The starting design is a nanobody that sits against loops of its target, head decoration protein.

Target sequence: MNNIKKFNGSRQKVVFDSMTLATYPGGVIIDNVDAKARFTDGIIPAGAVVVPSDGKFKIVNADLTATNIKGAIGLVLQDVAIEDFTQSSVVIDATVRIVALPDKEQAGAALLVKELPSLKFI

Starting nanobody: QLQLVESGGGLVQAGGSLRLSCTASGSSYVMGWFRQGPGKEREFVASIIVSSGGTYYADSVKGRFTISRDNAKNTLYLQMNSLKSEDTAVYYCAARTEGGSSQSWDHWGKGTRVTVSS

Structure prediction before any mutation:
């Protein structure tokens, strides 16, 4: 509701342009190694793609490829600070604004369209 | 333009404590502290997400420093305990008013000097 008004003096961070969205049940724990390497100020931004890895979930710390996003479950819902056990909601069904995605996800949006068919990228 | 004004720096003996403050003139998305020691590159110290209060610390200060914010006063704090000579630096308050993967810190204070004597 207040997303637009709150950002008059700040850049808007509206990644998901939907009145209703669905998230991965129970959220996920994101492994912090690749997240720390990519996001050096310790903040995982909304819209970062979440992929399975060795029975866990992680952030992709590279330019996106069909291989490194294989099995992606969705996108991070809200900015979250990296912790020892970083808990995050992950969006699996929503309308997504490409221009608001983190840089690697924005650049790889065509790949995300194919891998995450329940998301509508606009 | 967003303005950031630091205060609270000074001379302190090793093992001591000091609290830095940074008053912001407007809104931001993330606030944080950086520091630059003599002849060194500026390095990240700590950050806080304004809306959620989520915090993150550089490994070198974790457990000794605490970042916090008073939303009503629009003031950022850095509580520094168990200070070491290696903590000697100019400490800068910084703000991020843009999001995205670039992680651009686009507003900076002029800094406050902290000297830790042994």
């Amino acid at each position: 509701m207040n997303n637009i008004k709150k950002f008059n003096g700040s850049r808007q961070k509206v990644v998901f342009d939907s009145m209703t969205l669905a998230t991965y049940p129970g959220g996920v724990i994101i492994d912090n190694v690749d997240a720390k390497a990519r996001f050096t100020d310790g903040i995982i931004p909304a819209g970062a793609v979440v992929v399975p890895s060795d029975g866990k979930f992680k952030i992709v710390n590279a330019d996106l490829t069909a291989t490194n996003i294989k099995g992606a479950i969705g996108l991070v819902l809200q900015d979250v600070a990296i912790e020892d056990f970083t808990q995050s909601s992950v969006v699996i069904d929503a309308t997504v604004r490409i221009v608001a995605l983190p840089d690697k996800e924005q650049a790889g949006a065509a790949l995300l369209v194919k891998e995450l068919p329940s998301l509508k990228f606009i | 333009q967003l303005q950031l004004v630091e205060s609270g720096g000074g001379l302190v003996q090793a093992g001591g404590s000091l609290r830095l403050s940074c008053t912001a003139s407007g809104s931001s998305y993330v606030m944080g502290w950086f520091r630059q020691g003599p002849g060194k590159e500026r390095e990240f110290v700590a950050s806080i997400i304004v809306s959620s209060g989520g915090t993150y610390y550089a490994d070198s200060v974790k457990g000794r420093f605490t970042i916090s914010r008073d939303n009503a006063k629009n003031t950022l704090y850095l509580q520094m305990n168990s200070l070491k000579s290696e903590d000697t630096a100019v400490y800068y308050c910084a703000a991020r008013t843009e999001g995205g993967s670039s992680q651009s810190w686009d507003h900076w204070g002029k800094g406050t000097r902290v000297t830790v004597s042994s």

Numbering is sequential along each chain, without an antibody scheme, and residues belong to the binder unless marked as the target's. All structures here are computed models, and all binding outcomes are predicted from them rather than measured.

F44 and W105 pack against target D41, R96 forms a salt bridge with it, and S47 hydrogen-bonds to its backbone. Y56 rests on target K36, D41, G42 and I82, while I49 covers target I43, D79, V80 and A81. Y29 lies against target K13 and D79, hydrogen-bonding to the latter, and Q103 meets target F39.

Each candidate is made from, and compared with, the best design so far, called the template.

## Candidate 1

What follows from T55->Y, E98->D and W105->K?

Prediction: The modelled interaction gets weaker. W105 packs on target D41 in the template, whereas T55 and E98 only graze the target. The candidate has no reliable pose, but lysine may be a poor substitute for that ring despite its complementary charge.

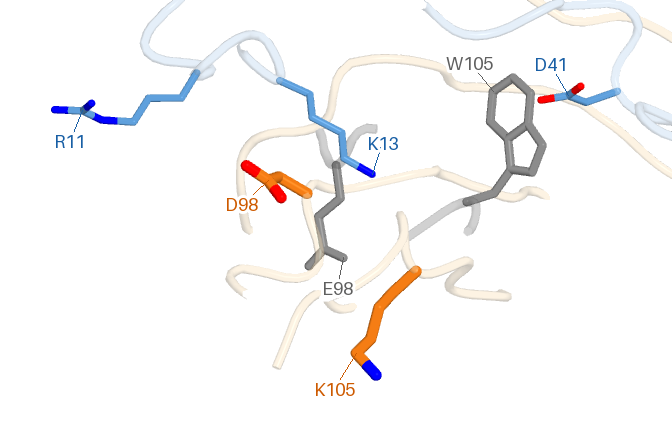
E98->D and W105->K near target R11, K13 and D41, with old side chains gray, new ones orange and target residues blue. These views use one predicted model apiece and draw its polar contacts as dashes; only those that persist from model to model count as bonds in the text.

## Candidate 2

How do G99->L and Q103->G fare?

Prediction: The pair underperforms in silico. Its placement is uncertain, but glycine has no side chain to replace Q103's packing on target F39, and leucine adds bulk where G99 skims target R11 and K13.

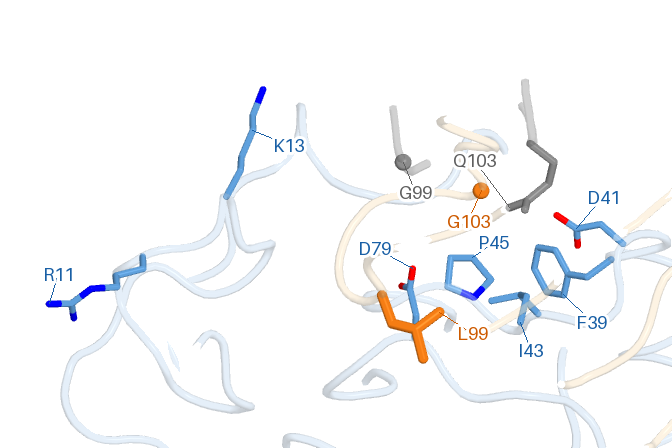
Q103->G and G99->L with target R11, K13 and F39.

## Candidate 3

What about S101->T with Q103->D?

Prediction: This candidate underperforms in silico and cannot be placed confidently. S101 only brushes target P102 and D103, so the likelier cost is putting a shorter, charged side chain where Q103 meets target F39.

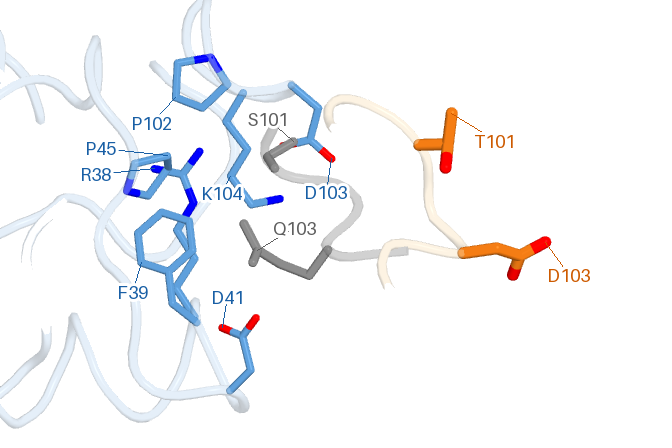
S101->T and Q103->D laid onto the template's pose, near target F39, P102 and D103.

## Candidate 4

What do T97->E and G99->S do?

Prediction: They weaken the modelled interaction. Both original residues lightly touch target R11, and G99 also target K13. With no dependable new pose, these faint contacts leave the result unexplained.

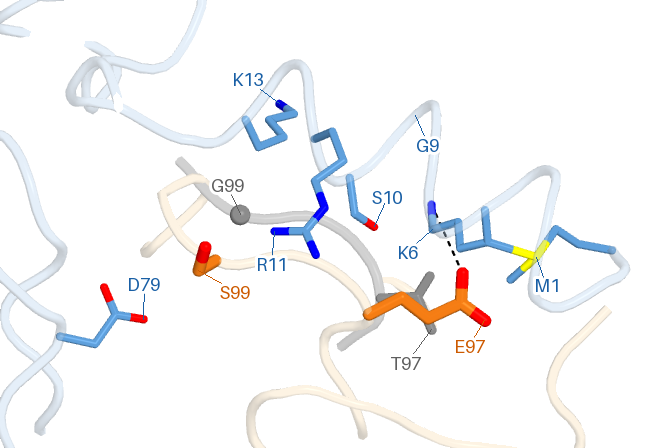
T97->E and G99->S near target R11 and K13.

## Candidate 5

How does G99->N with Q103->S compare?

Prediction: It underperforms in silico, so the starting design remains the template. Serine may be too short to reach target F39 as glutamine does, though the pose is too uncertain to tell.

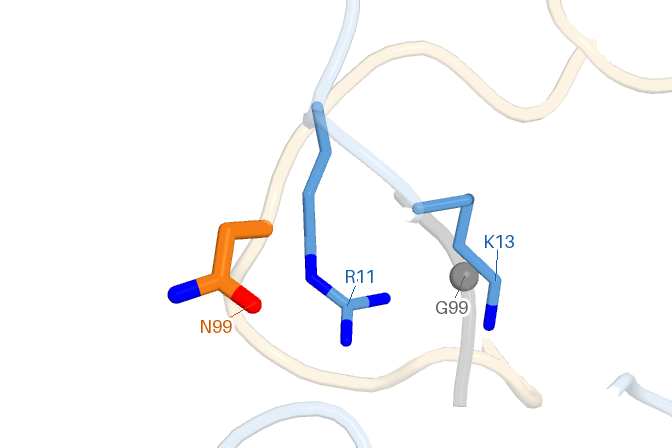
G99->N laid onto the template's pose, beside target R11 and K13.

## Candidate 6

What happens with Y56->P, E98->Y and S102->R?

Prediction: The modelled interaction gets stronger, and all three changes enter the template. P56 packs on target G42 and A81, a smaller patch than tyrosine covers. Position 98 trades a light touch on target R11 for one on target I4, and position 102 still lacks a steady partner. The benefit may come from a shift in pose, which brings S51 against target S10 and lets S101 hydrogen-bond to target Q106 and the backbone of target V99.

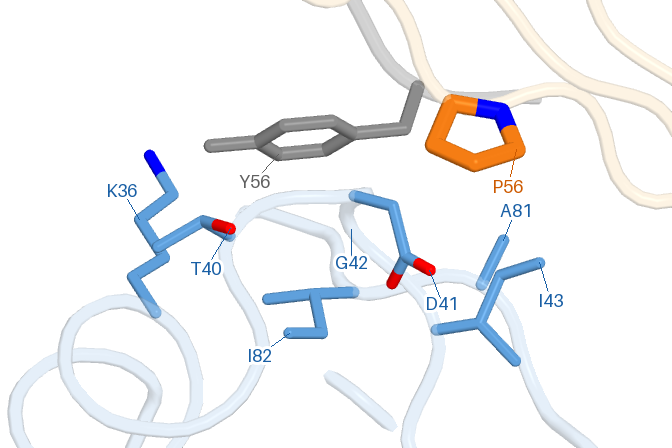
Y56->P with target K36, D41, G42, A81 and I82.

## Candidate 7

Where do P56->L and G100->M lead?

Prediction: The modelled interaction becomes much weaker, with no trustworthy pose. P56 fits against target G42 and A81, and G100 skims several residues, including target R11 and A100. Replacing proline and glycine may disturb backbone shapes that suit this arrangement.

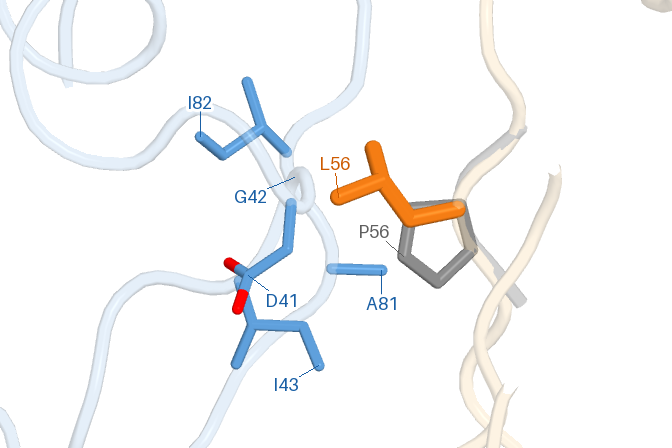
P56->L laid onto the template's pose, near target G42 and A81.

## Candidate 8

What is the effect of G99->I and S101->F?

Prediction: The candidate ties with the template in silico and is not kept. F101 packs on target V99 and A100, replacing serine's hydrogen bonds to target V99, D103 and Q106, while position 99 still makes only glancing contacts. A new salt bridge from K62 to target D84 may help offset lost packing on target S10.

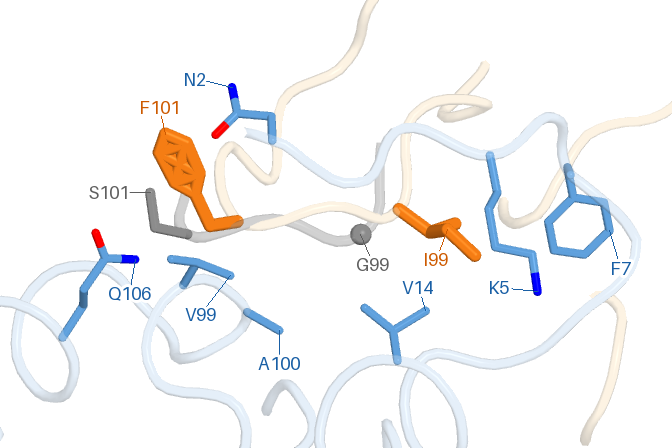
S101->F and G99->I with target F7, V14, V99, A100 and Q106.

## Candidate 9

How do Y29->K, V30->Y and T97->S perform?

Prediction: Together they underperform in silico. Y29 hydrogen-bonds to the backbone of target F7 and packs on target F7, G9, S10, R11 and V14. In the shifted pose, neither K29 nor S97 holds a steady contact. Y30 keeps valine's packing on target I43 and adds a hydrogen bond to target D79, apparently too little compensation.

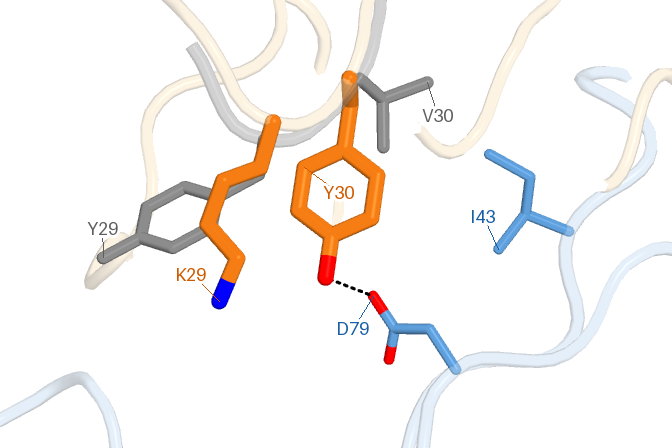
Y29->K and V30->Y near target I43 and D79, with the old binder laid onto the new pose.

## Candidate 10

What comes of I49->Y with G99->V?

Prediction: The pair underperforms by a wide margin in silico. I49 nestles against target I43, D79, V80 and A81, where a tyrosine ring may not fit. No credible pose emerges to confirm this, and valine could contribute.

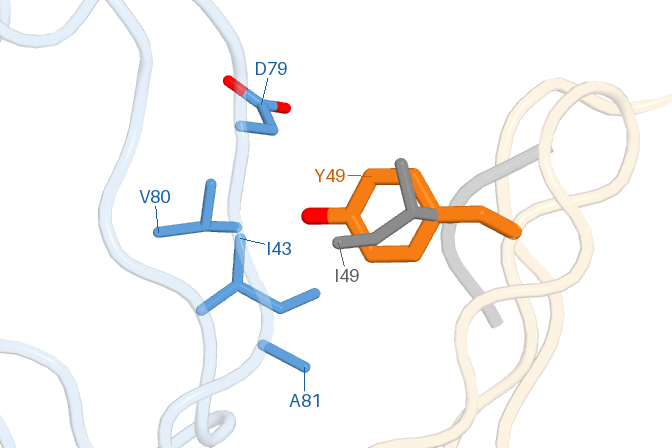
I49->Y with target I43, D79, V80 and A81.

## Candidate 11

What if S101->V accompanies W105->N?

Prediction: The modelled interaction gets far weaker, and the pose is unresolved. Valine lacks the hydroxyl that S101 offers target Q106, and asparagine lacks the ring that W105 lays on target D41. Since candidate 8 tolerates losing S101, the missing ring seems the likelier cause.

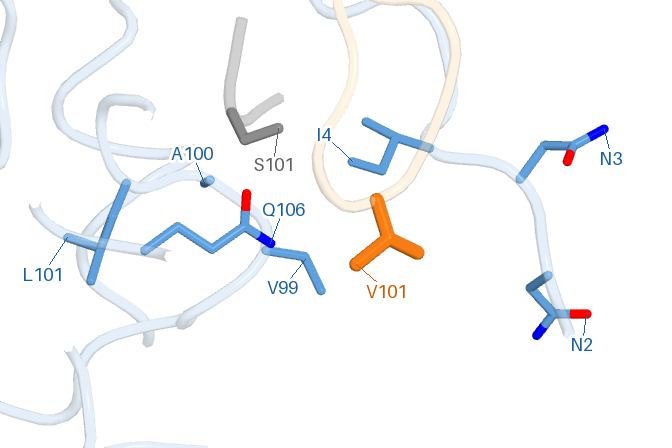
S101->V laid onto the template's pose, near target V99, A100 and Q106.

## Candidate 12

How do R102->S and W105->Y fare?

Prediction: They outperform the template in silico, and both are carried forward. Y105 preserves tryptophan's packing and hydrogen bond with target D41, suggesting that a ring with a hydrogen-bond donor suits this spot. S102 brushes target D103, where arginine has no stable contact, and G100 gains a backbone hydrogen bond to target R11. Either change could be responsible.

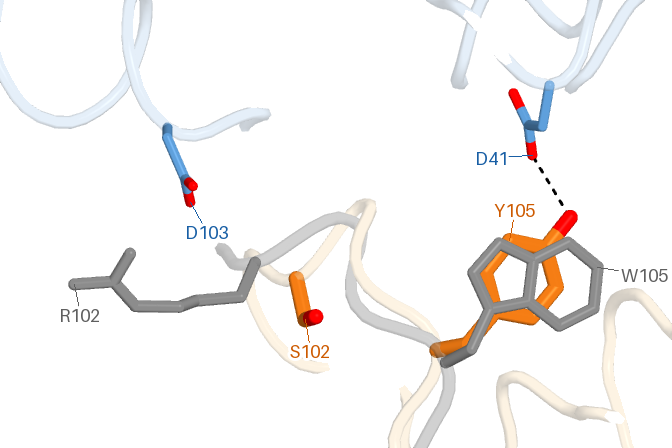
W105->Y and R102->S with target D41 and D103.

## Candidate 13

What follows from Y29->L, G54->N and G100->R?

Prediction: The modelled interaction stays about the same, and the template stands. As the pose shifts, L29 loses tyrosine's contacts and R100 loses glycine's backbone bond to target R11. In apparent compensation, N54 packs more closely on target A81, and S102 hydrogen-bonds to the backbones of target A46 and A100.

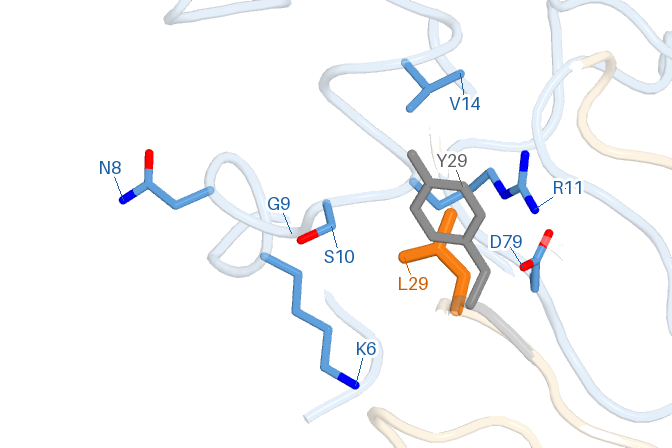
Y29->L near target G9, S10, R11 and V14.

## Candidate 14

What do S27->L and R96->E do?

Prediction: They greatly weaken the modelled interaction, leaving no reliable pose. S27 packs on target N8, where leucine may be too bulky. R96 only grazes target D41 and I43 in this template, but glutamate would put a negative charge near that aspartate and could repel it.

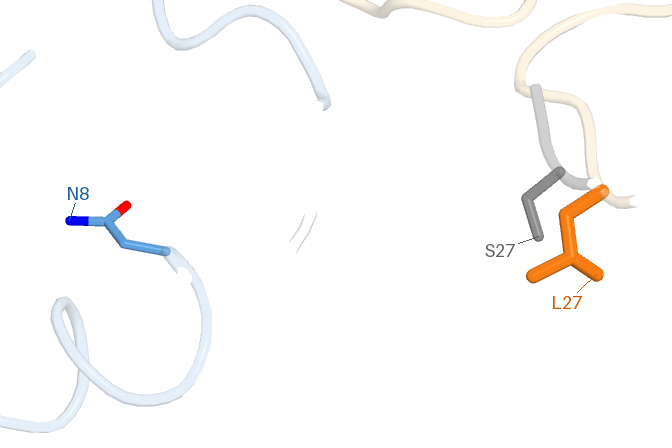
S27->L beside target N8.

## Candidate 15

How does G99->I with G100->N compare?

Prediction: It roughly matches the template in silico and is set aside. I99 packs on target F7 and V14, beyond glycine's faint contacts, and position 100 exchanges its bond to target R11 for one to the backbone of target N2. S101 loses its bond to target Q106, so gains and losses may cancel.

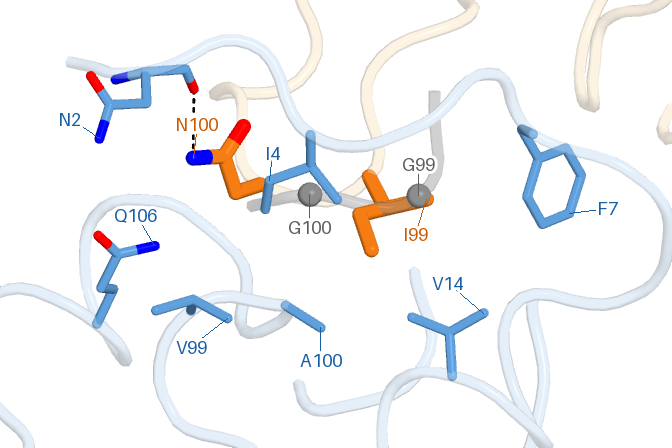
G99->I and G100->N with target N2, F7, V14 and Q106.

## Candidate 16

What happens with G54->N and Y98->E?

Prediction: The modelled interaction gets much weaker. Y98's hydrogen bond to target N2 disappears, glutamate finds no lasting partner, and the pose moves. Position 54 still just brushes target A81, and candidate 13 tolerates asparagine there, which points toward Y98->E as the main cost.

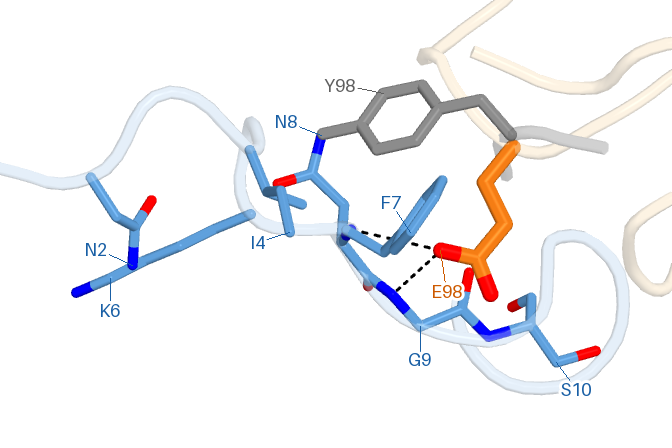
Y98->E near target N2, I4 and K6.

## Candidate 17

What about Y29->H with Q103->F?

Prediction: This candidate underperforms in silico. H29 hydrogen-bonds to target D79 but gives up tyrosine's broad contact around target F7 and R11. F103 loses glutamine's packing on target F39 and P102. Hydrogen bonds from G100 and S101 to target R11 and Q106 also vanish, so the cost is probably shared.

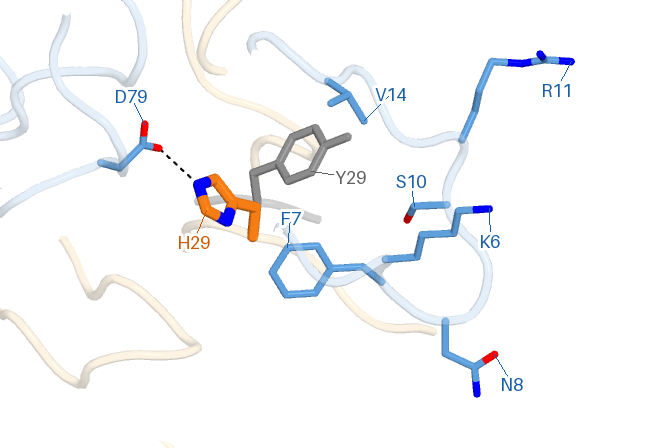
Y29->H with target F7, R11, V14 and D79.

## Candidate 18

Where do S47->L, T55->F and G99->T lead?

Prediction: In silico, the trio underperforms heavily. L47 packs on target D41 and I43 but cannot make serine's hydrogen bond to the backbone of target D41. Position 55 stays marginal. In the shifted pose, T99 bonds to the backbone of target K13 while Y29 leaves target S10 and R11, seemingly a poor exchange.

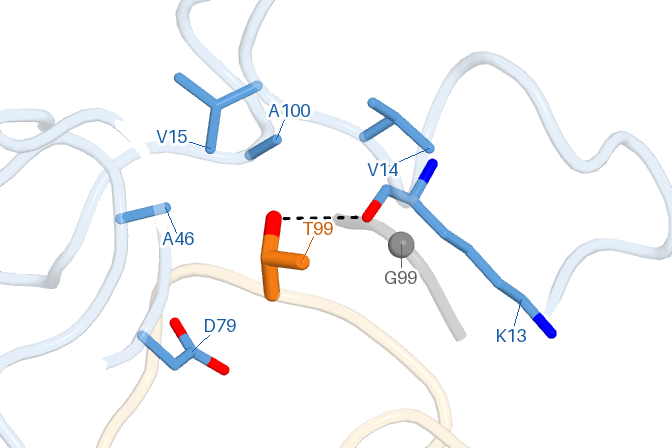
G99->T near target K13 and V14, with the old binder laid onto the new pose.

## Candidate 19

What is the effect of P56->Y and S102->Y?

Prediction: The modelled interaction gets stronger, and both changes are kept. Where proline covers target G42, I43 and A81, the restored tyrosine spans target K36, D41, G42 and I82. S47 gains packing on target I43, although G100 loses its bond to target R11. Y102 has no steady contact, so the wider reach of Y56 is a plausible, though not isolated, cause.

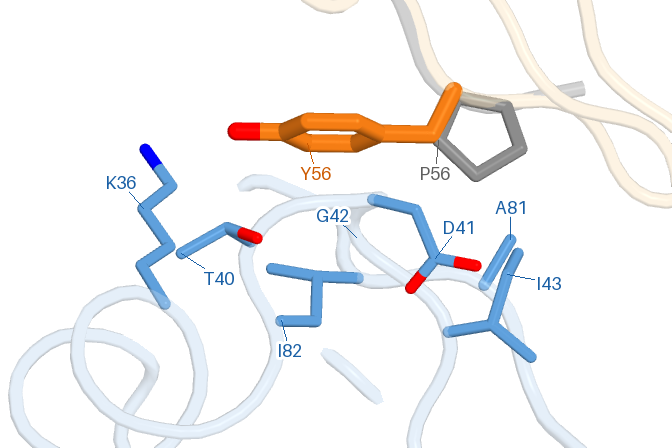
P56->Y with target K36, D41, G42 and I82.

## The resulting design

Candidate 19 is the best of the series and far outperforms the start in silico, with a confidently modelled interface. Its net changes are E98->Y, S102->Y and W105->Y.

Final nanobody: QLQLVESGGGLVQAGGSLRLSCTASGSSYVMGWFRQGPGKEREFVASIIVSSGGTYYADSVKGRFTISRDNAKNTLYLQMNSLKSEDTAVYYCAARTYGGSYQSYDHWGKGTRVTVSS

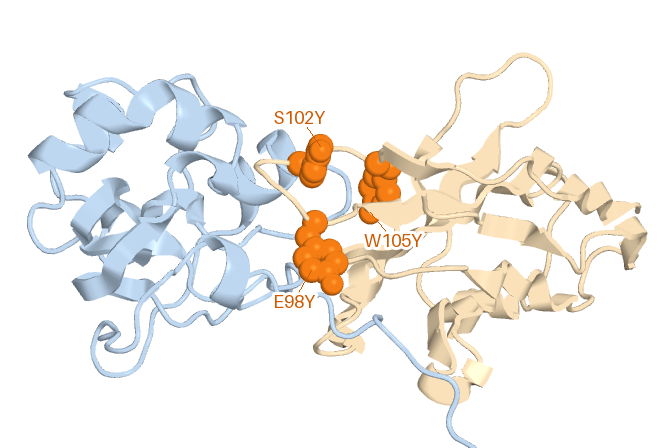
The whole final complex, with the target pale blue, the binder pale orange and side chains that differ from the start as orange spheres.

## What this target wants

The predictions favor a binder that surrounds target D41: F44 for packing, a small hydrogen-bonding serine at 47, a positive arginine at 96, and an aromatic hydrogen-bond donor at 105. Alongside, they favor compact hydrophobic V30 and I49 against target I43, and a broad tyrosine at 56, though proline also serves. Y29 and S51 cover the target loop from G9 to R11. Tyrosine at 98 and glutamine at 103 also appear preferred, although neither is a main contact in the final model.

Because changes come in groups, the cautions are inferences. The models disfavor a negative charge at 96 or 98, extra bulk at 47 or 49, and loss of the ring at 105. Replacing Y29 breaks even at best, and larger side chains at 99 to 101 bring no predicted gain, even when they make new contacts.